Researcher: This site on the glutaredoxin-like protein mixes exposed hydrophobic side chains with charged ones, so a binder has to cover greasy surface without stranding charges away from water.

The target sequence is: MLLSQKLFVAGSLIRQHCTRTQLPVLTLFTKDPCPLCDEAKAELEPYKHRFELQEVDITLPENRVWFDRYRFDIPVFHLNGQFLMMHRVNSTLLEKHLSKAIEQ

The starting minibinder, 76 residues long, is: SSSEERVEAFKDMIKDLKSMIEEIKKDKSKSTGSVMNMLMELKDEVNKAGLSEKKDEELHREIRKLMFELQELMAQ

Structure prediction before any mutation:
Amino acid sequence: MLLSQKLFVAGSLIRQHCTRTQLPVLTLFTKDPCPLCDEAKAELEPYKHRFELQEVDITLPENRVWFDRYRFDIPVFHLNGQFLMMHRVNSTLLEKHLSKAIEQ
Amino acid sequence: SSSEERVEAFKDMIKDLKSMIEEIKKDKSKSTGSVMNMLMELKDEVNKAGLSEKKDEELHREIRKLMFELQELMAQ
């Protein structure tokens, strides 16, 4: 009884761990042209297997809130919808938060 | 002018946020997230103020410097 209950709980935790969602979404706020954004994407290359990249063109009409907020700061990155870093890739912040997001 | 008074008020707020960042340097347990939110709210207020393009750009440049400093602290 007790041993089989412990094994059942352990099995449930293992299945929950194995069913974690897909890769975190890294959102890049950008425009065309944006040389700094191009440089930032190149710096992301070693990490590209650890996230899904979503690019948001802040100049599009539907993105006006992001244009107003970030027009002087691009490239700006959010991870799973939360601000992560701006201006350039910060590898320490990226590694720190990618490790956390994968564990969820 | 009214515009100049608004710019000076925003510069005072920038000074206050700079002081909060300096406090974080001294005590790393203080919230970086709350200060980052305040900087983003300040950007929204500057956008609403109807300032000349030159003054708007100057203030956003100052705010960006603080956001960059704060980002460096968050990475430590």

How do they meet?

Modeller: Every structure here, and every gain, loss or tie, is a computational estimate rather than a measurement. On binder helix 2, M36 and M40 rest against target F83, while K43, D44 and N47 meet the target's charged stretch from D68 to D73. Binder helix 3 runs from target R71 and F72 across M85 and M86 to T92 and L93.

Researcher: The first candidate changes the binder's K to M at position 43 and E to K at position 57. What is the verdict?

Modeller: Predicted detrimental, so the starting design stays as the baseline. Binder K43 forms a salt bridge with target D73 and a hydrogen bond to the backbone of R69, while binder E57 lies against target F72. Methionine cannot replace those polar interactions, but the candidate has no reliable modelled pose, and the swaps cannot be judged separately.

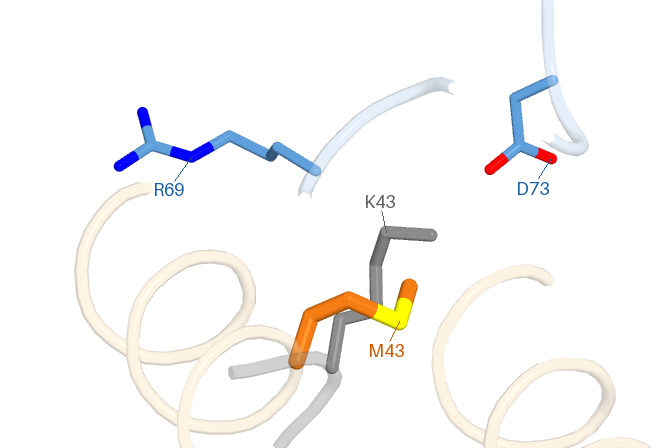
K to M at position 43 near target R69 and D73, with the old side chain gray, the new one orange and target residues blue. Dashes in these pictures mark polar contacts in a single prediction; only those that persist from model to model count as bonds in the text.

Researcher: How does K to R at position 43, with F to L at position 68, rank against the baseline?

Modeller: Below it in predicted binding. Arginine keeps the positive charge but changes the reach and shape offered to target D73. Leucine removes a helix 3 ring that grazes target H87 and R88. With no dependable placement of this candidate, the contacts cannot say which matters.

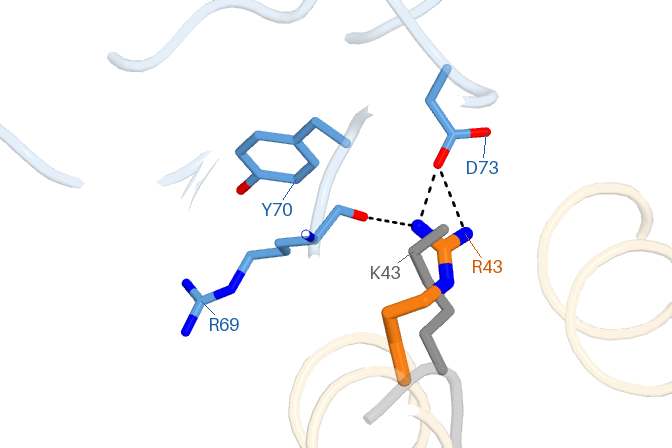
K to R at position 43, with target R69, Y70 and D73.

Researcher: Would ordering Q to N at position 71 give me a better binder?

Modeller: No, a worse one is expected. Q71, on binder helix 3, lies against target M85 and L93 and hydrogen bonds to the backbone of M86. Asparagine carries the same amide on a shorter arm, so it may fall short, though its pose is too uncertain to confirm that.

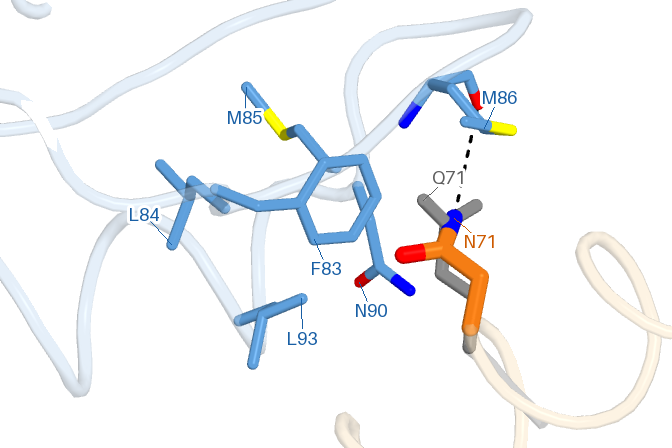
Q to N at position 71, with target F83, L84, M85, M86, N90 and L93.

Researcher: What is the verdict on E to M at position 62 with M to E at position 74?

Modeller: Predicted beneficial, and both helix 3 swaps enter the baseline. Position 62 has no lasting target contact either way. Binder M74 only brushes target L93 and K96, whereas E74 packs against L93, forms a salt bridge with K96 and hydrogen bonds to H97. Its own backbone also bonds to K96. An acid beside that lysine is the likelier source of the gain.

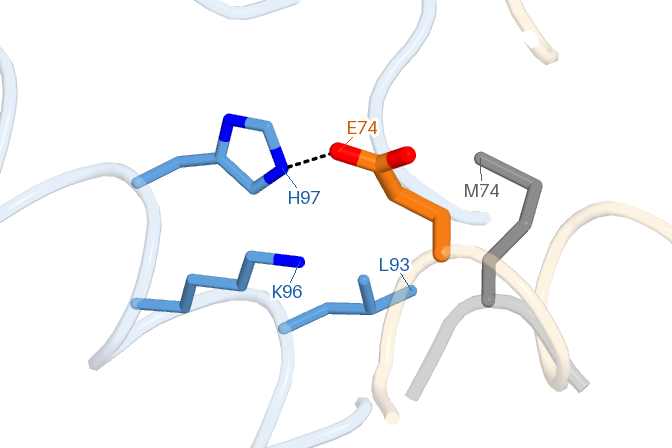
M to E at position 74, with target L93, K96 and H97.

Researcher: Where does E to M at position 74, on its own, rank?

Modeller: Below the baseline, by prediction. The backbone hydrogen bond to target K96 survives, but the salt bridge, the L93 packing and the H97 bond go. Because binder M62 stays in place, this isolates the value of glutamate at 74.

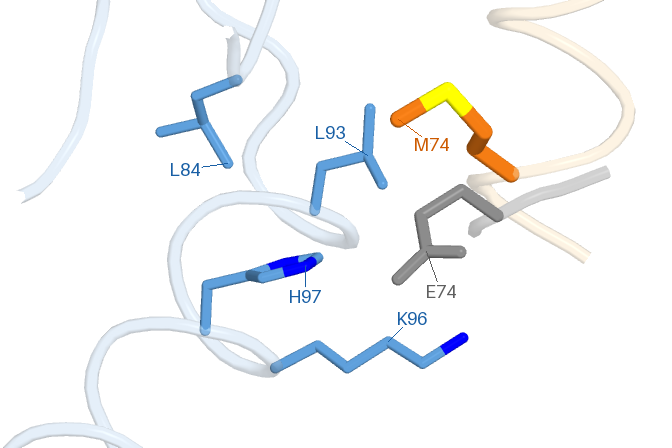
E to M at position 74, with target L84, L93, K96 and H97.

Researcher: Would N to V at position 47 give me a better binder?

Modeller: Yes, the prediction is a better binder, and it becomes the baseline. On helix 2, N47 touches target D68 and hydrogen bonds to its backbone and to R71. Valine keeps only the D68 packing. Exposed hydrogen bonds compete with water and may be worth little here, though the contacts alone do not explain the gain.

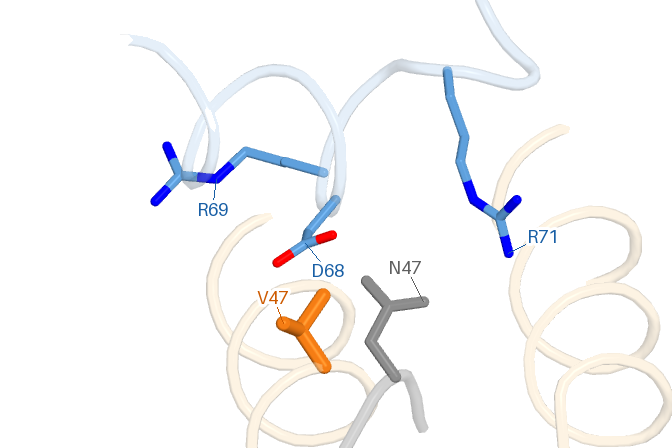
N to V at position 47, with target D68, R69 and R71.

Researcher: Your verdict on E to N at position 72?

Modeller: Predicted neutral, so E72 stays. In this helix 3 position, both side chains merely skim target N90, which suggests little to lose or gain in this baseline.

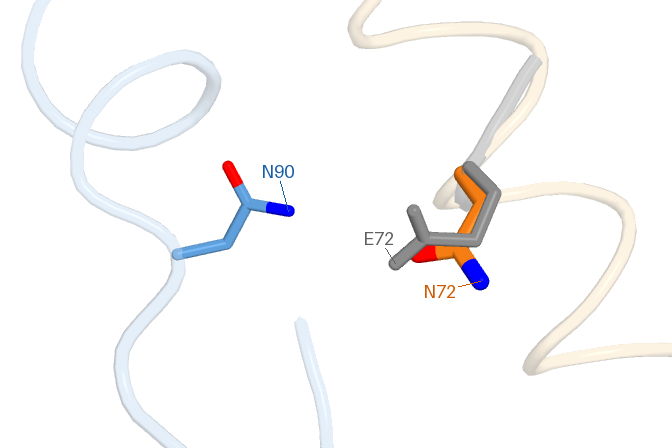
E to N at position 72, with target N90.

Researcher: How should I rank E to S at position 57?

Modeller: Below the baseline in modelled binding. Both residues touch target F72 from early in helix 3, so no lost contact accounts for it. Serine may cover less of the ring, and it generally supports a helix less well.

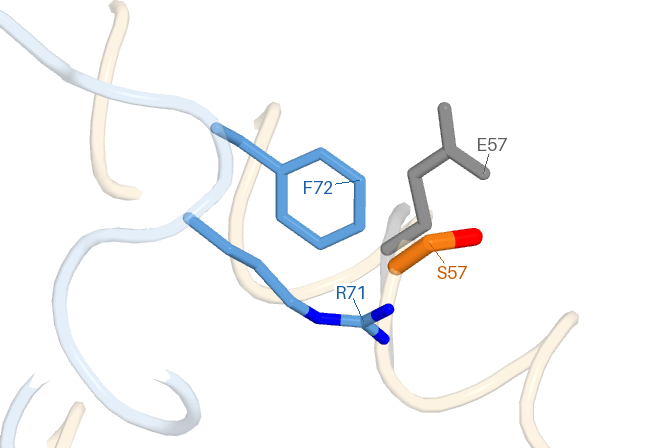
E to S at position 57, with target R71 and F72.

Researcher: Would ordering D to E at position 56 improve on what I have?

Modeller: Yes, it is computed to bind better and is carried forward. Binder D56, near the start of helix 3, forms a salt bridge with target R71, while E56 lies against F72 instead. The extra methylene plausibly helps it reach the ring. Farther along, the backbone bond from binder E74 to target K96, which comes and goes between models, reappears.

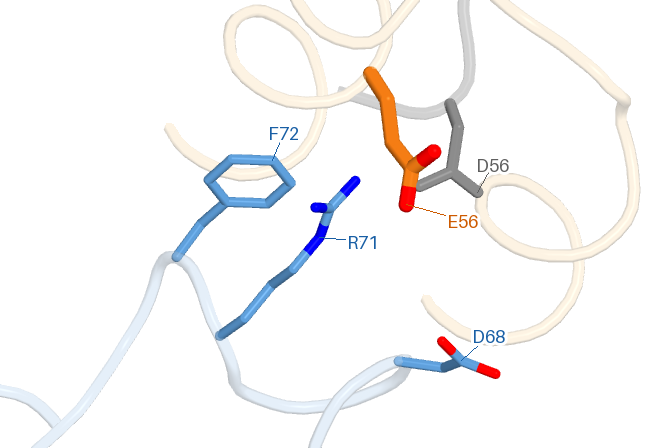
D to E at position 56, with target D68, R71 and F72.

Researcher: What is the verdict on E to R at position 72 with E to Q at position 74?

Modeller: Detrimental, as predicted against the current baseline. Binder E72 by now has a salt bridge with target R88 and a hydrogen bond to N90. Arginine holds neither and may be repelled by R88. Binder Q74 keeps the backbone bond to target K96 but loses L93 and H97. Either swap could be responsible.

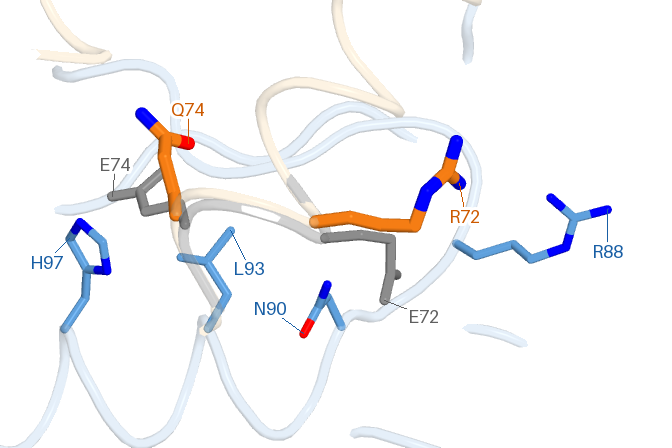
E to Q at position 74 and E to R at position 72, with target R88, N90, L93 and H97.

Researcher: Where does K to M at position 43 rank by itself?

Modeller: Far below the baseline in predicted binding. No trustworthy pose emerges. Methionine is similar to lysine in size but lacks the ammonium group for pairing with target D73 and bonding to the R69 backbone. I infer that these interactions anchor helix 2.

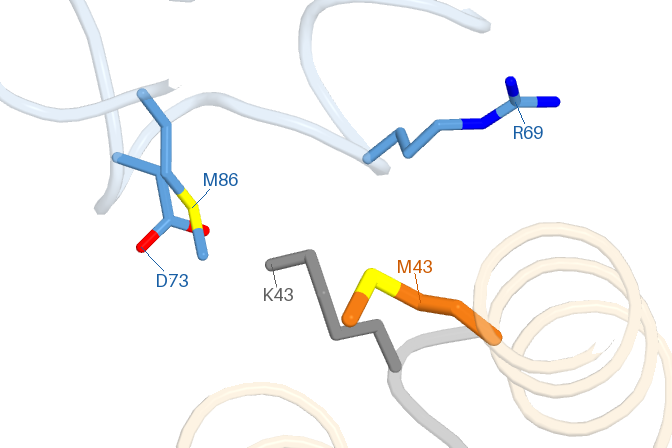
K to M at position 43, with target R69, D73 and M86.

Researcher: Would L to I at position 39 with E to K at position 57 be a better binder?

Modeller: No, it is expected to be worse. Position 39, on helix 2, makes no persistent target contact with either residue, and K57 still touches target F72. However, binder M40 loses the packing it has acquired against target Y70. A beta-branched neighbour might disturb the helix there, but this pair does not isolate the cause.

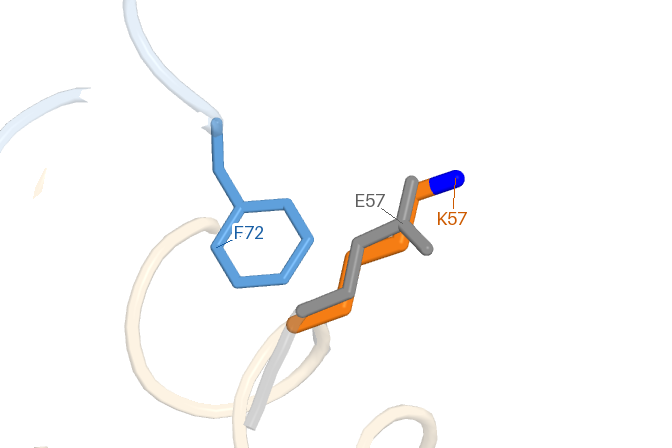
E to K at position 57, with target F72.

Researcher: And the verdict on M to E at position 36?

Modeller: Predicted beneficial, and it joins the baseline. Both side chains lie against target F83 from helix 2, so the contacts leave the gain unexplained. Glutamate may offer its methylenes to the ring while its charged tip stays in water.

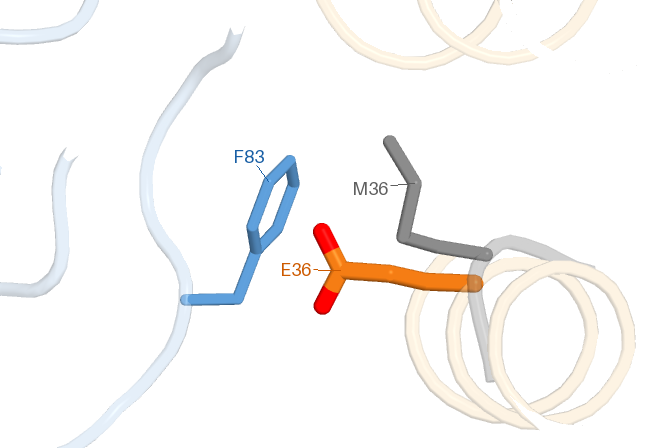
M to E at position 36, with target F83.

Researcher: How does E to K at position 57 with E to D at position 58 rank?

Modeller: Level with the baseline in the predictions, and neither swap is kept. Binder K57 maintains the packing against target F72, and its helix 3 neighbour at 58 has no regular target contact as either acid.

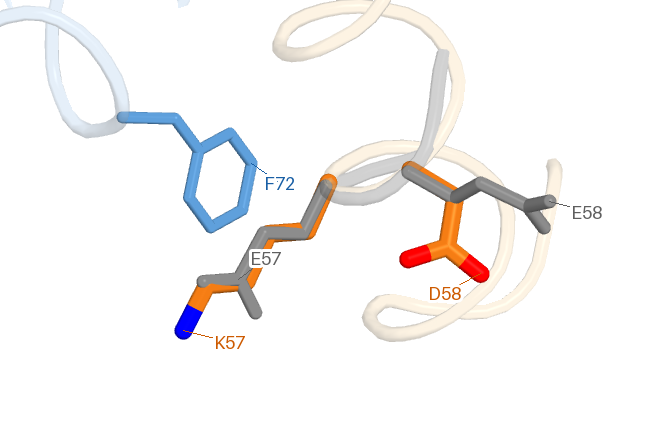
E to K at position 57 and E to D at position 58, with target F72.

Researcher: Would ordering just E to K at position 57 give me a better binder?

Modeller: No, an equivalent one is predicted, so E57 stays. Opposite charges both fit against target F72, which, alongside the serine result, suggests that a long side chain matters more than its charge. It also casts suspicion on the swaps at 43 and 39 that accompany K57 in the poorer candidates, although those have different baselines.

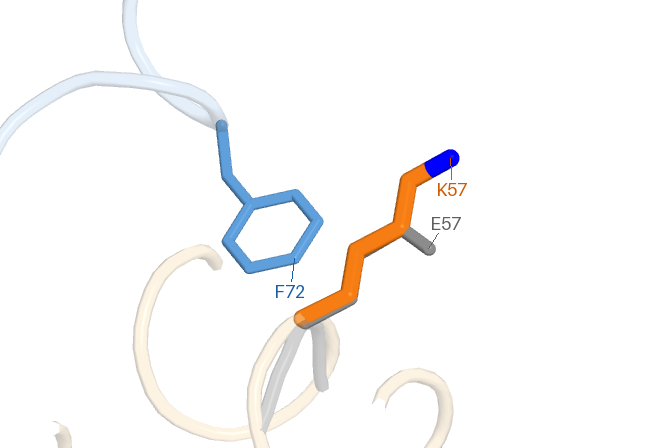
E to K at position 57, beside target F72.

Researcher: What is the verdict on K to E at position 54?

Modeller: Computed neutral, and K54 stays. Neither residue engages the target steadily from this spot early in helix 3, which probably explains why reversing the charge matters so little.

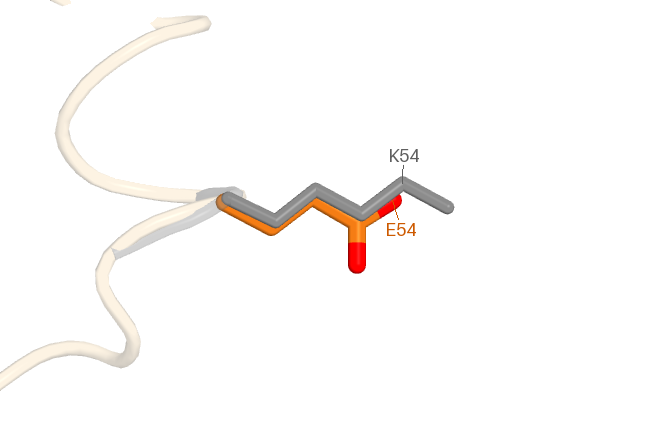
K to E at position 54, with no target residue near enough to draw.

Researcher: Where does Q to L at position 71 with E to N at position 74 rank?

Modeller: Level in predicted binding, so the baseline stands. Binder L71 keeps the packing against target M85 and L93 and adds F83. Binder N74 keeps the backbone bond to target K96 but gives up L93 and H97. Better hydrophobic coverage may offset the loss at 74, though neither swap appears alone.

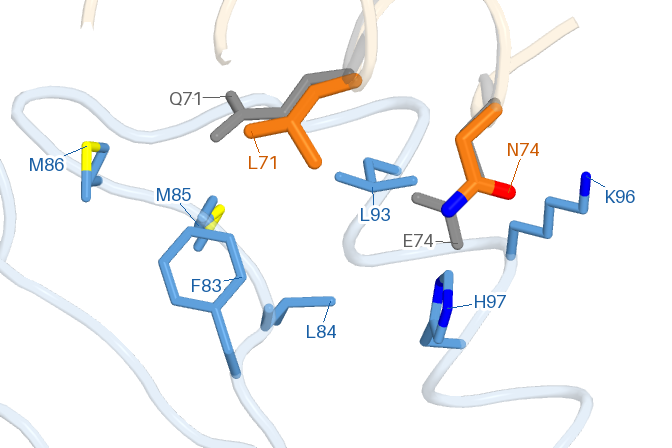
Q to L at position 71 and E to N at position 74, with target F83, L84, M85, M86, L93, K96 and H97.

Researcher: Which design comes out best overall?

Modeller: The one carrying M to E at position 36, N to V at position 47, D to E at position 56, E to M at position 62 and M to E at position 74. Its predicted binding is far better than the starting design's, and its interface is modelled with confidence.

Its sequence is: SSSEERVEAFKDMIKDLKSMIEEIKKDKSKSTGSVENMLMELKDEVVKAGLSEKKEEELHRMIRKLMFELQELEAQ

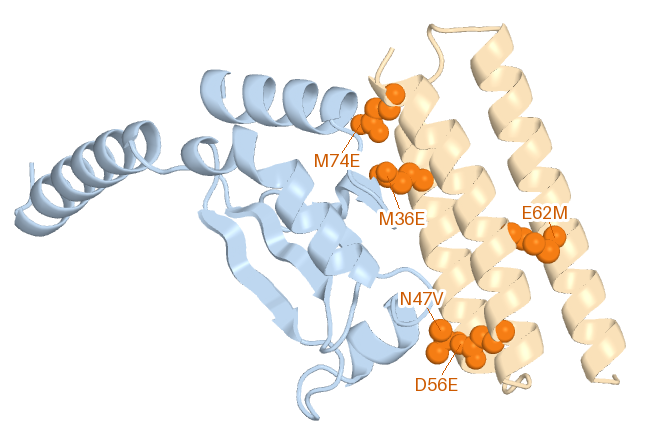
The whole final complex, with the target pale blue, the binder pale orange and side chains that differ from the start as orange spheres.

Researcher: So what does this target want from a binder?

Modeller: The predictions most clearly favor lysine at binder position 43, facing target D73 and the R69 backbone, and glutamate at 74, beside target L93, K96 and H97. They also favor long polar side chains against the exposed rings: glutamate at 36 on target F83, and glutamate at 56 with glutamate or lysine at 57 on target F72. At 47, valine against target D68 is preferred to asparagine. Position 71 appears to need enough reach or hydrophobic bulk to cover target M85 and L93.

Binder M40, H60, M67, F68 and A75 supply further modelled packing, while D44, E53 and R64 pair with target R69, R71 and D73 respectively, though none is varied alone. The predictions argue against methionine at 43 above all, and against serine at 57, asparagine at 71 and methionine at 74. Arginine at 43 or 72, leucine at 68, glutamine at 74 and isoleucine at 39 deserve caution, but each appears only within a pair of swaps predicted to bind worse.